# Mutating a minibinder against a bacterial YdhG-like domain-containing protein

Target, a bacterial YdhG-like domain-containing protein: MWVCPKCGRSFKNVDQSHYCGKPPATIEEYIAAQPEEAQDYLRQINAAIKASIPETKEKISWSMPTYWKGRNLIQFAASKRHVGLYPGPEAVEAFAAQLTEYKTSKGTIQLLYSKPLPLELIGEIAKWCEENN

Starting binder: QLPRISLADFSRMSDEEKERLFDLAMLHIEDPEPVREAMADESSSEGQFEALYARSPDAANAAYREMLNQ

A model of the two together, with the target as the first chain:
């Protein structure tokens, strides 16, 4: 067992890679902690979701930005080359015809940094998640 | 021998405890995005737990131990 001398958290392996800082408490803190090239992309996604479902709670869940209303409605997180949008399997199925240009899994949509953001679609998906809660 | 979380242990947790387990587990995973993607494909919390445990059992167990020590 190894205890990180910086954060005090315990891990199995010496010098195990991990998120070593204080976990972000808000979506804004999460975004500010990301690489600079991702921050503008994340802010646009967050703004589109917030505008679409303004009466839902913003929180961090699964260590990522989350919009919540009795349950996690829609989440997103930065990755190396894309933002993962996580509206859940029912939403991905409901929007399948509009997602043919995007890489998806059953419950996820990949939004590549190299491509323009589909902000109107993101807002529609978020609204669908709230209405079908 | 250190405690390991079972599906039965997870299923007895409250919704708040289940979410806390997932939050803590992410902090123990070097690259959490593929794990989140697999979990996000599941419709139930038990499915999400199984996806997490299949990919990062050490992280799930570390999160569980952290919760037991509080």
């Amino acid at each position: 067992m190894w205890v990180c001398p910086k954060c005090g958290r315990s891990f199995k392996n010496v010098d195990q890679s991990h998120y070593c800082g204080k976990p972000p408490a808000t979506i804004e803190e999460y975004i500010a902690a990301q690489p600079e090239e991702a921050q503008d992309y994340l802010r646009q996604i967050n703004a589109a979701i917030k505008a679409s479902i303004p009466e839902t709670k913003e929180k961090i869940s699964w260590s990522m930005p989350t919009y919540w209303k009795g349950r996690n409605l829609i989440q997103f997180a930065a990755s190396k080359r894309h933002v993962g949008l996580y509206p859940g399997p029912e939403a991905v199925e409901a929007f399948a015809a509009q997602l043919t240009e995007y890489k998806t899994s059953k419950g996820t949509i990949q939004l590549l940094y190299s491509k323009p953001l589909p902000l109107e679609l993101i807002g529609e998906i978020a609204k669908w998640c709230e209405e079908n809660n | 021998q250190l405690p390991r979380i079972s599906l039965a242990d997870f299923s007895r947790m409250s919704d708040e405890e289940k979410e806390r387990l997932f939050d803590l587990a992410m902090l123990h995973i070097e690259d959490p995005e593929p794990v989140r993607e697999a979990m996000a494909d599941e419709s139930s919390s038990e499915g999400q737990f199984e996806a997490l445990y299949a990919r990062s059992p050490d992280a799930a167990n570390a999160a569980y131990r952290e919760m037991l020590n509080q």

All structures and outcomes here are computed predictions, not measurements, and real binding may differ.

## Trial 1

The starting binder, the first template, receives Asp23→Val and Asp41→Tyr. Asp23 hydrogen-bonds to the backbone of target Trp62, and Asp41 to target Ser105 and the Lys106–Gly107 backbone. The variant is predicted to be strongly affinity-lowering. Val23 stays against target Trp62 without the hydrogen bond, and Tyr41 bonds only to target Lys106. Lost polar contacts at either site could be responsible.

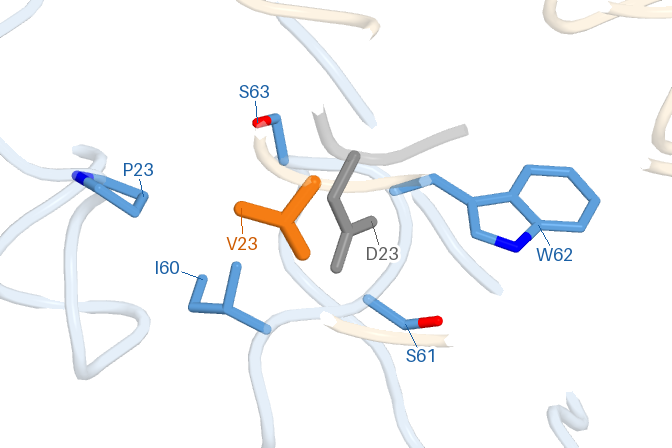
Binder Asp23→Val, old side chain gray and new orange, with target Pro23, Ser61, Trp62 and Ser63 in blue. The close-ups each come from a single predicted structure, whose polar contacts are dashed; the text counts only contacts that most of the models share.

## Trial 2

The binder mutations are Leu27→Arg and Ser56→Tyr. Leu27 rests against target Arg9 and Pro23, while Ser56 has no stable target contact. For binding, the pair is computed to be very unfavorable. Tyr56 also stays off the interface, but Arg27 puts a positive charge beside target Arg9, making repulsion the likelier cause.

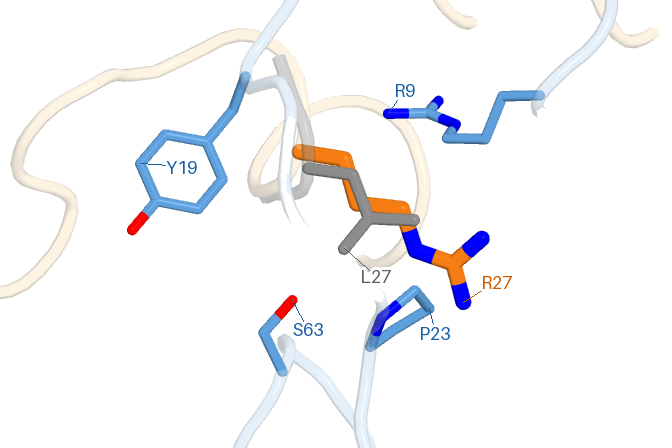
Binder Leu27→Arg with target Arg9, Tyr19 and Pro23.

## Trial 3

Glu33→Arg and Met39→Ile alter binder helix 3. Glu33 touches target Ser79 and hydrogen-bonds to target Tyr86, and Met39 lies against target Trp62. The predicted affinity trails that of the template. Ile39 keeps its contact, whereas Arg33 loses the hydrogen bond. Removing an acceptor may explain the drop, though neither mutation is isolated.

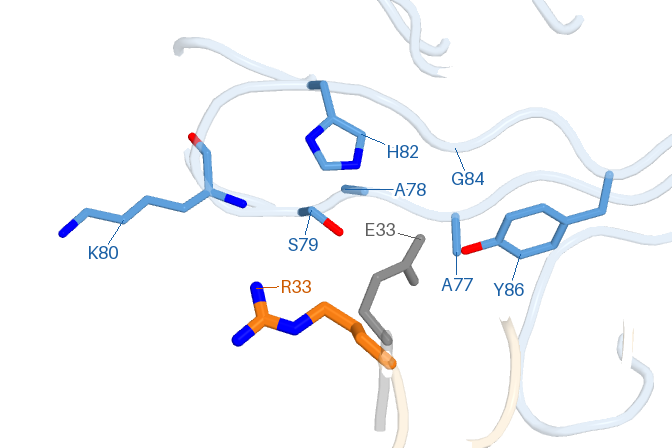
Binder Glu33→Arg with target Ser79, His82 and Tyr86.

## Trial 4

Asp23→Leu alone replaces the binder side chain that touches target Ser61 and bonds to the target Trp62 backbone. Following this mutation, the modelled complex shows impaired binding. Leu23 meets target Pro23 instead, and binder Glu19 trades hydrogen bonds to target Trp62 and Asn72 for a salt bridge with target Lys59. Nonpolar contact apparently cannot replace a short carboxylate suited to accepting a backbone hydrogen bond.

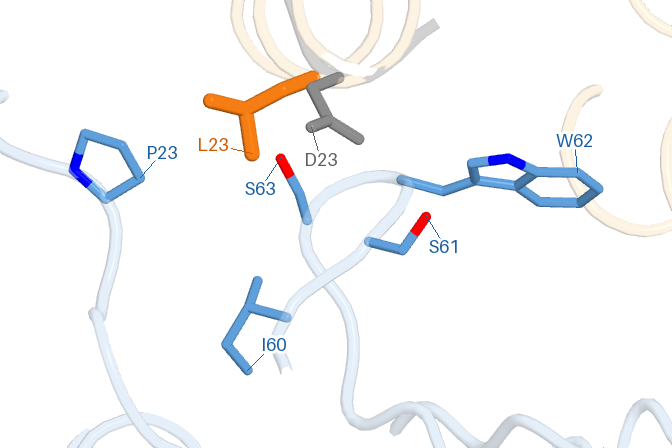
Binder Asp23→Leu with target Pro23, Ser61 and Trp62.

## Trial 5

Glu19→Ala and Asp23→Ala alter binder helix 2. Glu19 hydrogen-bonds to target Ser61, Trp62 and Asn72, and Asp23 to the neighboring target backbone. The predicted interaction loses much strength against the template. Ala19 makes no lasting contact, Ala23 cannot form a side-chain hydrogen bond, and binder Arg36 loses its bonds to the target backbone. The polar network around this target loop seems to unravel.

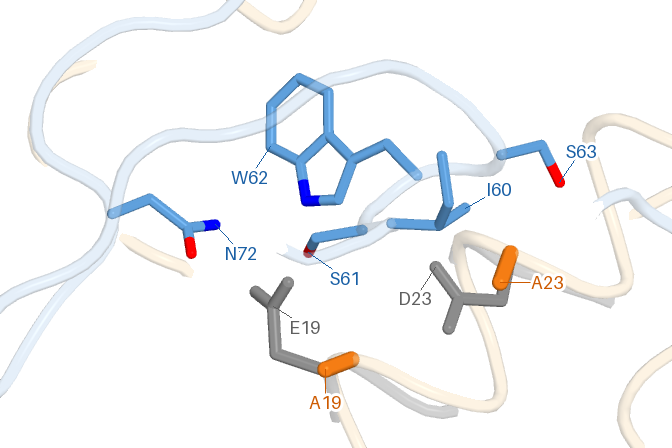
Binder Glu19→Ala and Asp23→Ala with target Ser61, Trp62 and Asn72.

## Trial 6

Binder Phe22→Val comes with Glu33→Phe. Phe22 leans on target Trp62, and Glu33 contacts target Ser79 and Tyr86. With both in the sequence, affinity is expected to be lower. Val22 still reaches the tryptophan, and Phe33 spreads over target His82, Tyr86, Thr108 and Gln110 without hydrogen bonding. That broader contact may not offset the lost bond at binder position 33 or the lost ring at 22.

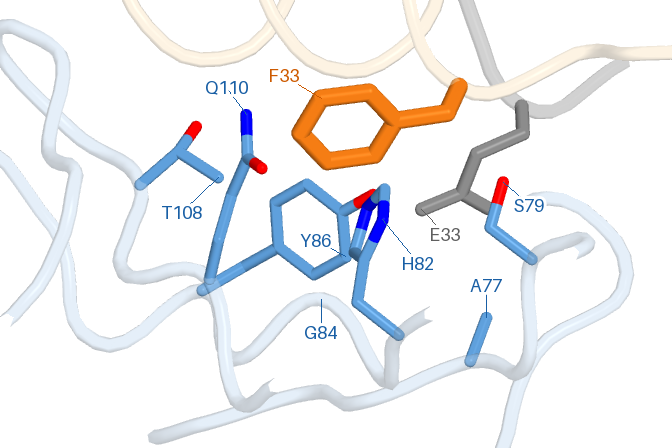
Binder Glu33→Phe with target His82, Tyr86, Thr108 and Gln110.

## Trial 7

The binder takes Asp23→Phe and Leu27→Val. Asp23 bonds to the target Trp62 backbone, and Leu27 touches target Arg9 and Pro23. The prediction marks this variant as strongly affinity-lowering. Phe23 sits against target Pro23 and Ser63, while Val27 retains only target Arg9. Losing the aspartate's hydrogen bond probably contributes again.

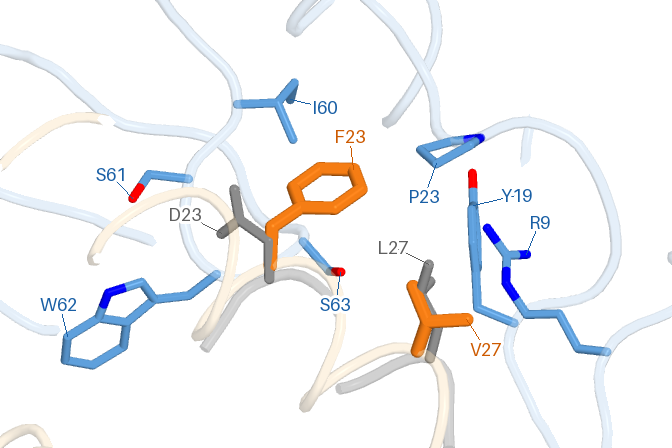
Binder Asp23→Phe and Leu27→Val with target Arg9, Pro23 and Trp62.

## Trial 8

Arg55→Leu and Tyr64→Trp fall in binder helices 4 and 5, where neither old residue consistently touches the target. Their computed effect on binding is favorable, and the variant becomes the template. The new side chains also stay off the interface, although binder Glu33 gains hydrogen bonds to target Ser79 and His82. An indirect effect through the binder's fold is possible, but direct contacts do not explain the gain.

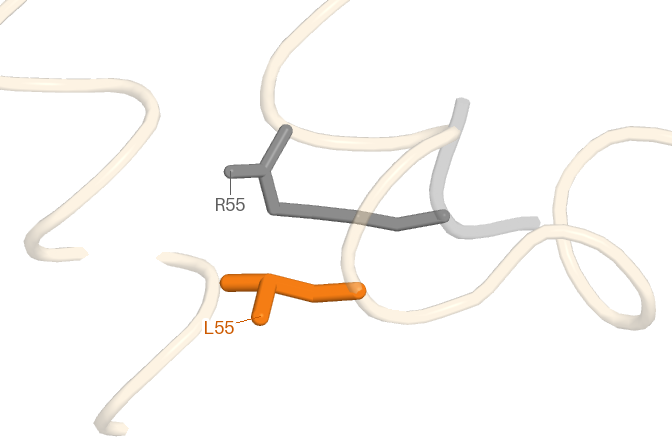
Binder Arg55→Leu, with no target residue close enough to be drawn.

## Trial 9

Binder Asp41→Gln is paired with Gln70→Phe. Asp41 bonds to the target's Ser105–Gly107 loop, and Gln70 touches target Phe11 in this template. Predicted affinity falls far behind the template's. Gln41 touches target Lys106 but forms no hydrogen bonds to the loop, and Phe70 disengages. The longer, neutral amide probably fits the loop poorly, though either mutation may contribute.

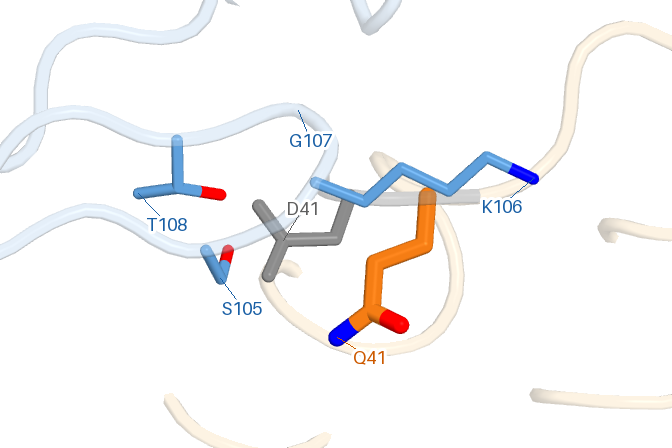
Binder Asp41→Gln with target Ser105, Lys106 and Gly107.

## Trial 10

Asp41→Ser changes only the binder's partner for the target Ser105–Gly107 loop. The resulting complex shows weaker predicted binding. Ser41 keeps the bond to the target Gly107 backbone but loses those to target Ser105 and Lys106. A hydroxyl seemingly cannot span the loop's donors as a carboxylate does.

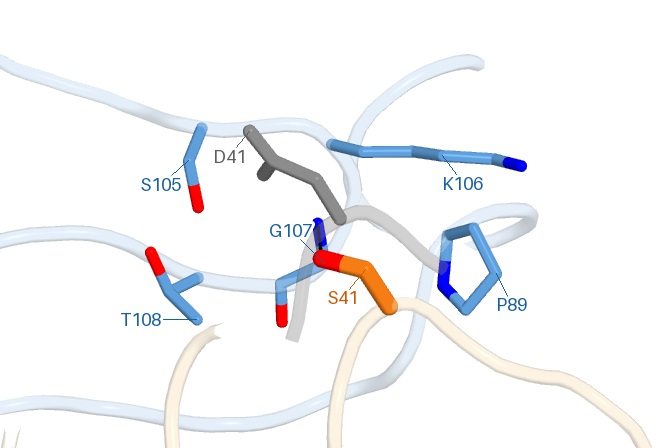
Binder Asp41→Ser with target Pro89, Ser105, Lys106 and Gly107.

## Trial 11

The binder mutations are Leu27→Glu and Arg36→Trp. Leu27 currently touches target Tyr19 and Pro23, and Arg36 lies over target Met64, Ala77 and Tyr86. The modelled interaction gains strength over the template, and both mutations carry forward.

Glu27 forms a salt bridge with target Arg9. Trp36 keeps the arginine's neighbors, adds target Trp62 and Ser63, and hydrogen-bonds to the target Trp62 backbone. Both changes are plausible contributors: the acid complements a positive charge, and the indole covers a largely nonpolar patch while offering a hydrogen-bond donor.

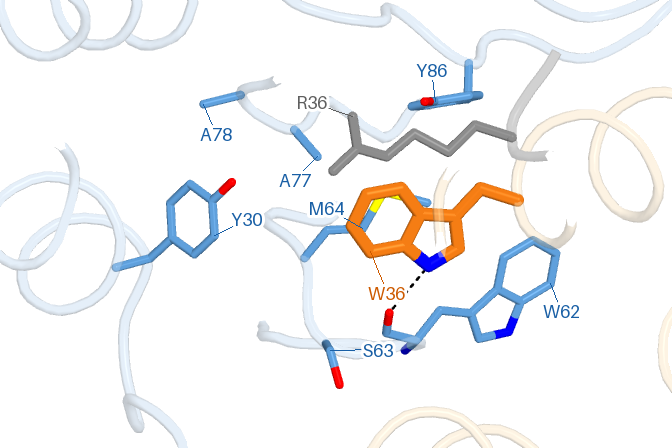
Binder Arg36→Trp with target Trp62, Met64, Ala77 and Tyr86.

## Trial 12

Asp23→His and Asp41→Glu replace the binder's hydrogen-bond partners for target Trp62 and Ser105–Gly107, respectively. Once they are in place, expected affinity is much lower. His23 only touches target Pro23, and Glu41 only target Lys106. Glutamate keeps the charge yet loses the hydrogen bonds, suggesting that length matters there, although its cost cannot be separated from the histidine's.

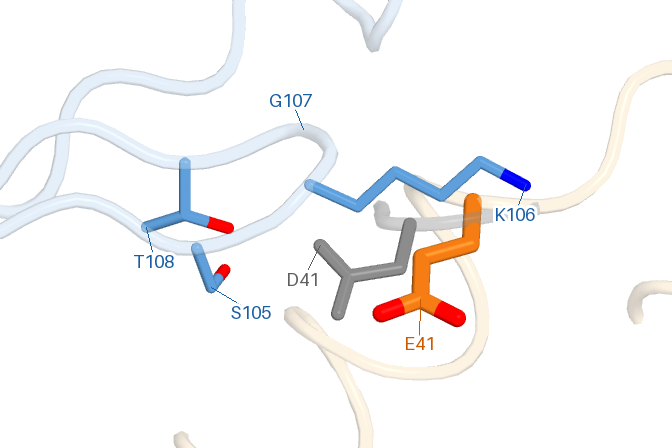
Binder Asp41→Glu with target Ser105, Lys106 and Gly107.

## Trial 13

Ala40→His enlarges a binder residue that rests on target Tyr86. The variant is predicted to be roughly affinity-preserving, and the template stays. His40 adds contact with target Trp62 and Met64 and a hydrogen bond to target Gln75, while binder Trp36 loses its packing against target Trp62. These gains and losses may cancel.

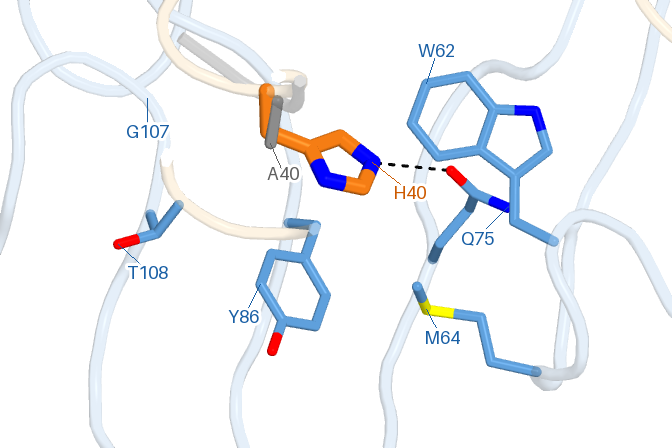
Binder Ala40→His with target Trp62, Met64, Gln75 and Tyr86.

## Trial 14

His28→Arg and Glu30→Pro alter binder helix 2 and the following loop. His28 touches target Ser10, and Glu30 target Ser17. The pair has essentially no computed effect on binding and is not kept. Pro30 preserves its contact. Arg28 bonds to the target Ser10 backbone and touches target Phe11, but repulsion from nearby target Arg9 may offset this.

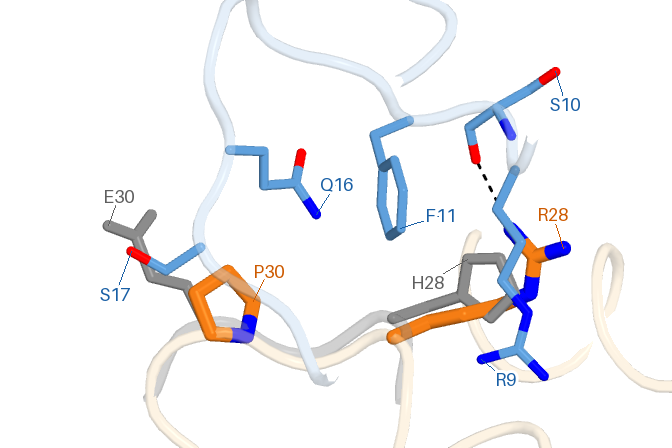
Binder His28→Arg and Glu30→Pro with target Arg9, Ser10, Phe11 and Ser17.

## Trial 15

Binder helix 3 receives Glu33→Leu and Glu37→His. Glu33 hydrogen-bonds to target Ser79 and His82, and Glu37 to target Gln110. The affinity they confer is predicted to trail the template's. Leu33 touches target Ser79, and His37 target Tyr86 and Thr108, with no hydrogen bonds from either. This polar patch appears to want more than surface contact.

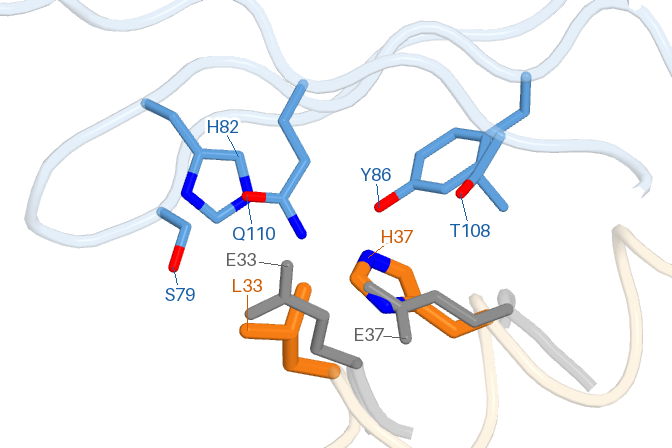
Binder Glu33→Leu and Glu37→His with target Ser79, His82 and Gln110.

## Trial 16

Binder Trp36→His comes with Ala40→Thr. Trp36 covers the target patch around Met64, and both old residues touch target Tyr86. Following these mutations, modelled binding is severely impaired. The binder shifts on the target: His36 touches target Trp62 and Tyr86 and bonds to target Gln75, while Thr40 only grazes target Lys106. Binder Asp41 also loses part of its hydrogen-bond network. The smaller ring, the branched threonine or both may unseat helix 3.

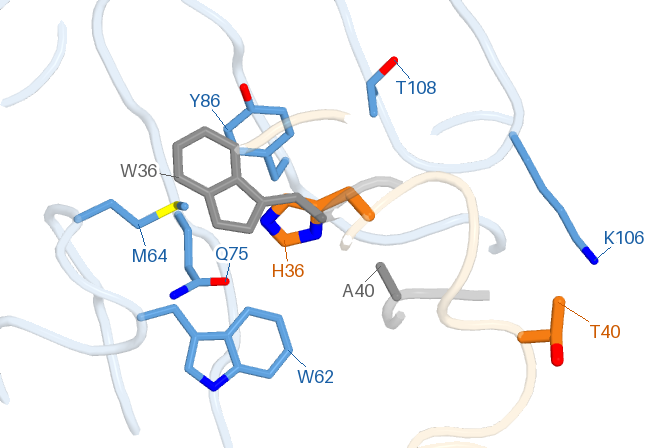
Binder Trp36→His and Ala40→Thr, the old binder overlaid on the new pose, with target Trp62, Met64, Gln75 and Tyr86.

## Trial 17

The binder takes Glu27→Pro and Gln48→Leu. Glu27 pairs with target Arg9, and Gln48 lies against target Trp62. With both present, affinity is expected to be lower. Each new side chain only brushes the target, and the salt bridge disappears. These losses are the likely cause, and proline may also strain helix 2.

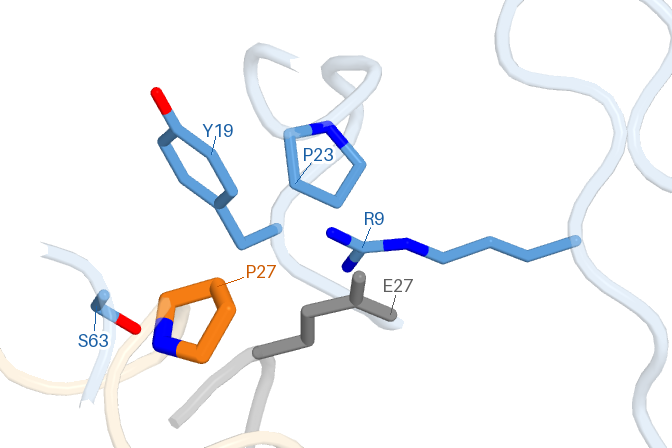
Binder Glu27→Pro with target Arg9, Tyr19 and Ser63.

## Trial 18

Met26→Phe changes a residue of binder helix 2 that contacts target Trp62. The predicted interaction is stronger than the template's, and the mutation is kept. Phe26 meets the same tryptophan and gains no new partner. A rigid aromatic ring plausibly fits the indole better than flexible methionine does.

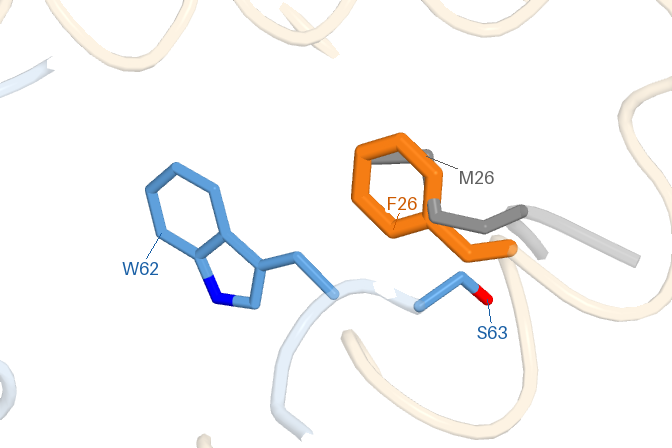
Binder Met26→Phe with target Trp62 and Ser63.

## The resulting design

The best design overall comes from trial 18 and carries Met26→Phe, Leu27→Glu, Arg36→Trp, Arg55→Leu and Tyr64→Trp. It is predicted to bind far better than the starting binder, and its interface is modelled with confidence.

Final binder: QLPRISLADFSRMSDEEKERLFDLAFEHIEDPEPVWEAMADESSSEGQFEALYALSPDAANAAWREMLNQ

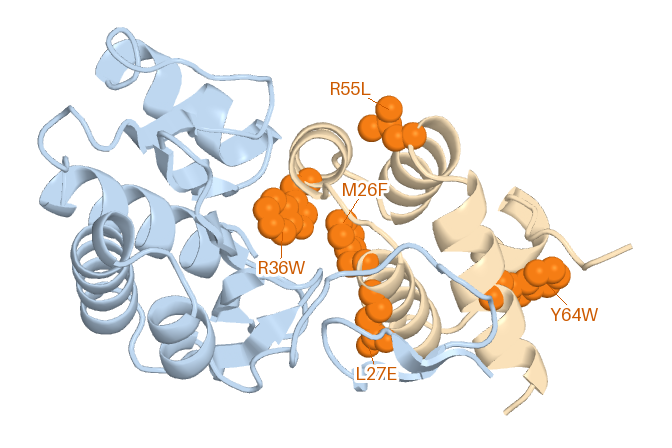
The final complex, target pale blue and binder pale orange, with side chains that differ from the start as orange spheres.

## What this target wants from a binder

The predictions favor aromatic and other packing side chains around target Trp62, supplied by binder Phe22, Phe26, Trp36, Met39 and Gln48. Only Phe26 shows its benefit in isolation. Trp36, which also covers target Met64, Ala77 and Tyr86, shares its gain with binder Glu27, the acid facing target Arg9.

They also favor aspartate at binder positions 23 and 41, bonding to the target Trp62 backbone and the target Ser105–Gly107 loop. Every variant replacing either fares worse, including the single mutations. Glutamate appears preferred at binder position 33, facing target Ser79 and His82, though that evidence comes from paired mutations.

The predictions argue against trading these acids for hydrophobic bulk. Less certainly, because each comes with another mutation, they disfavor arginine or proline at binder position 27 and a smaller ring at 36. Extra contacts alone, as with binder His40, need not raise predicted affinity.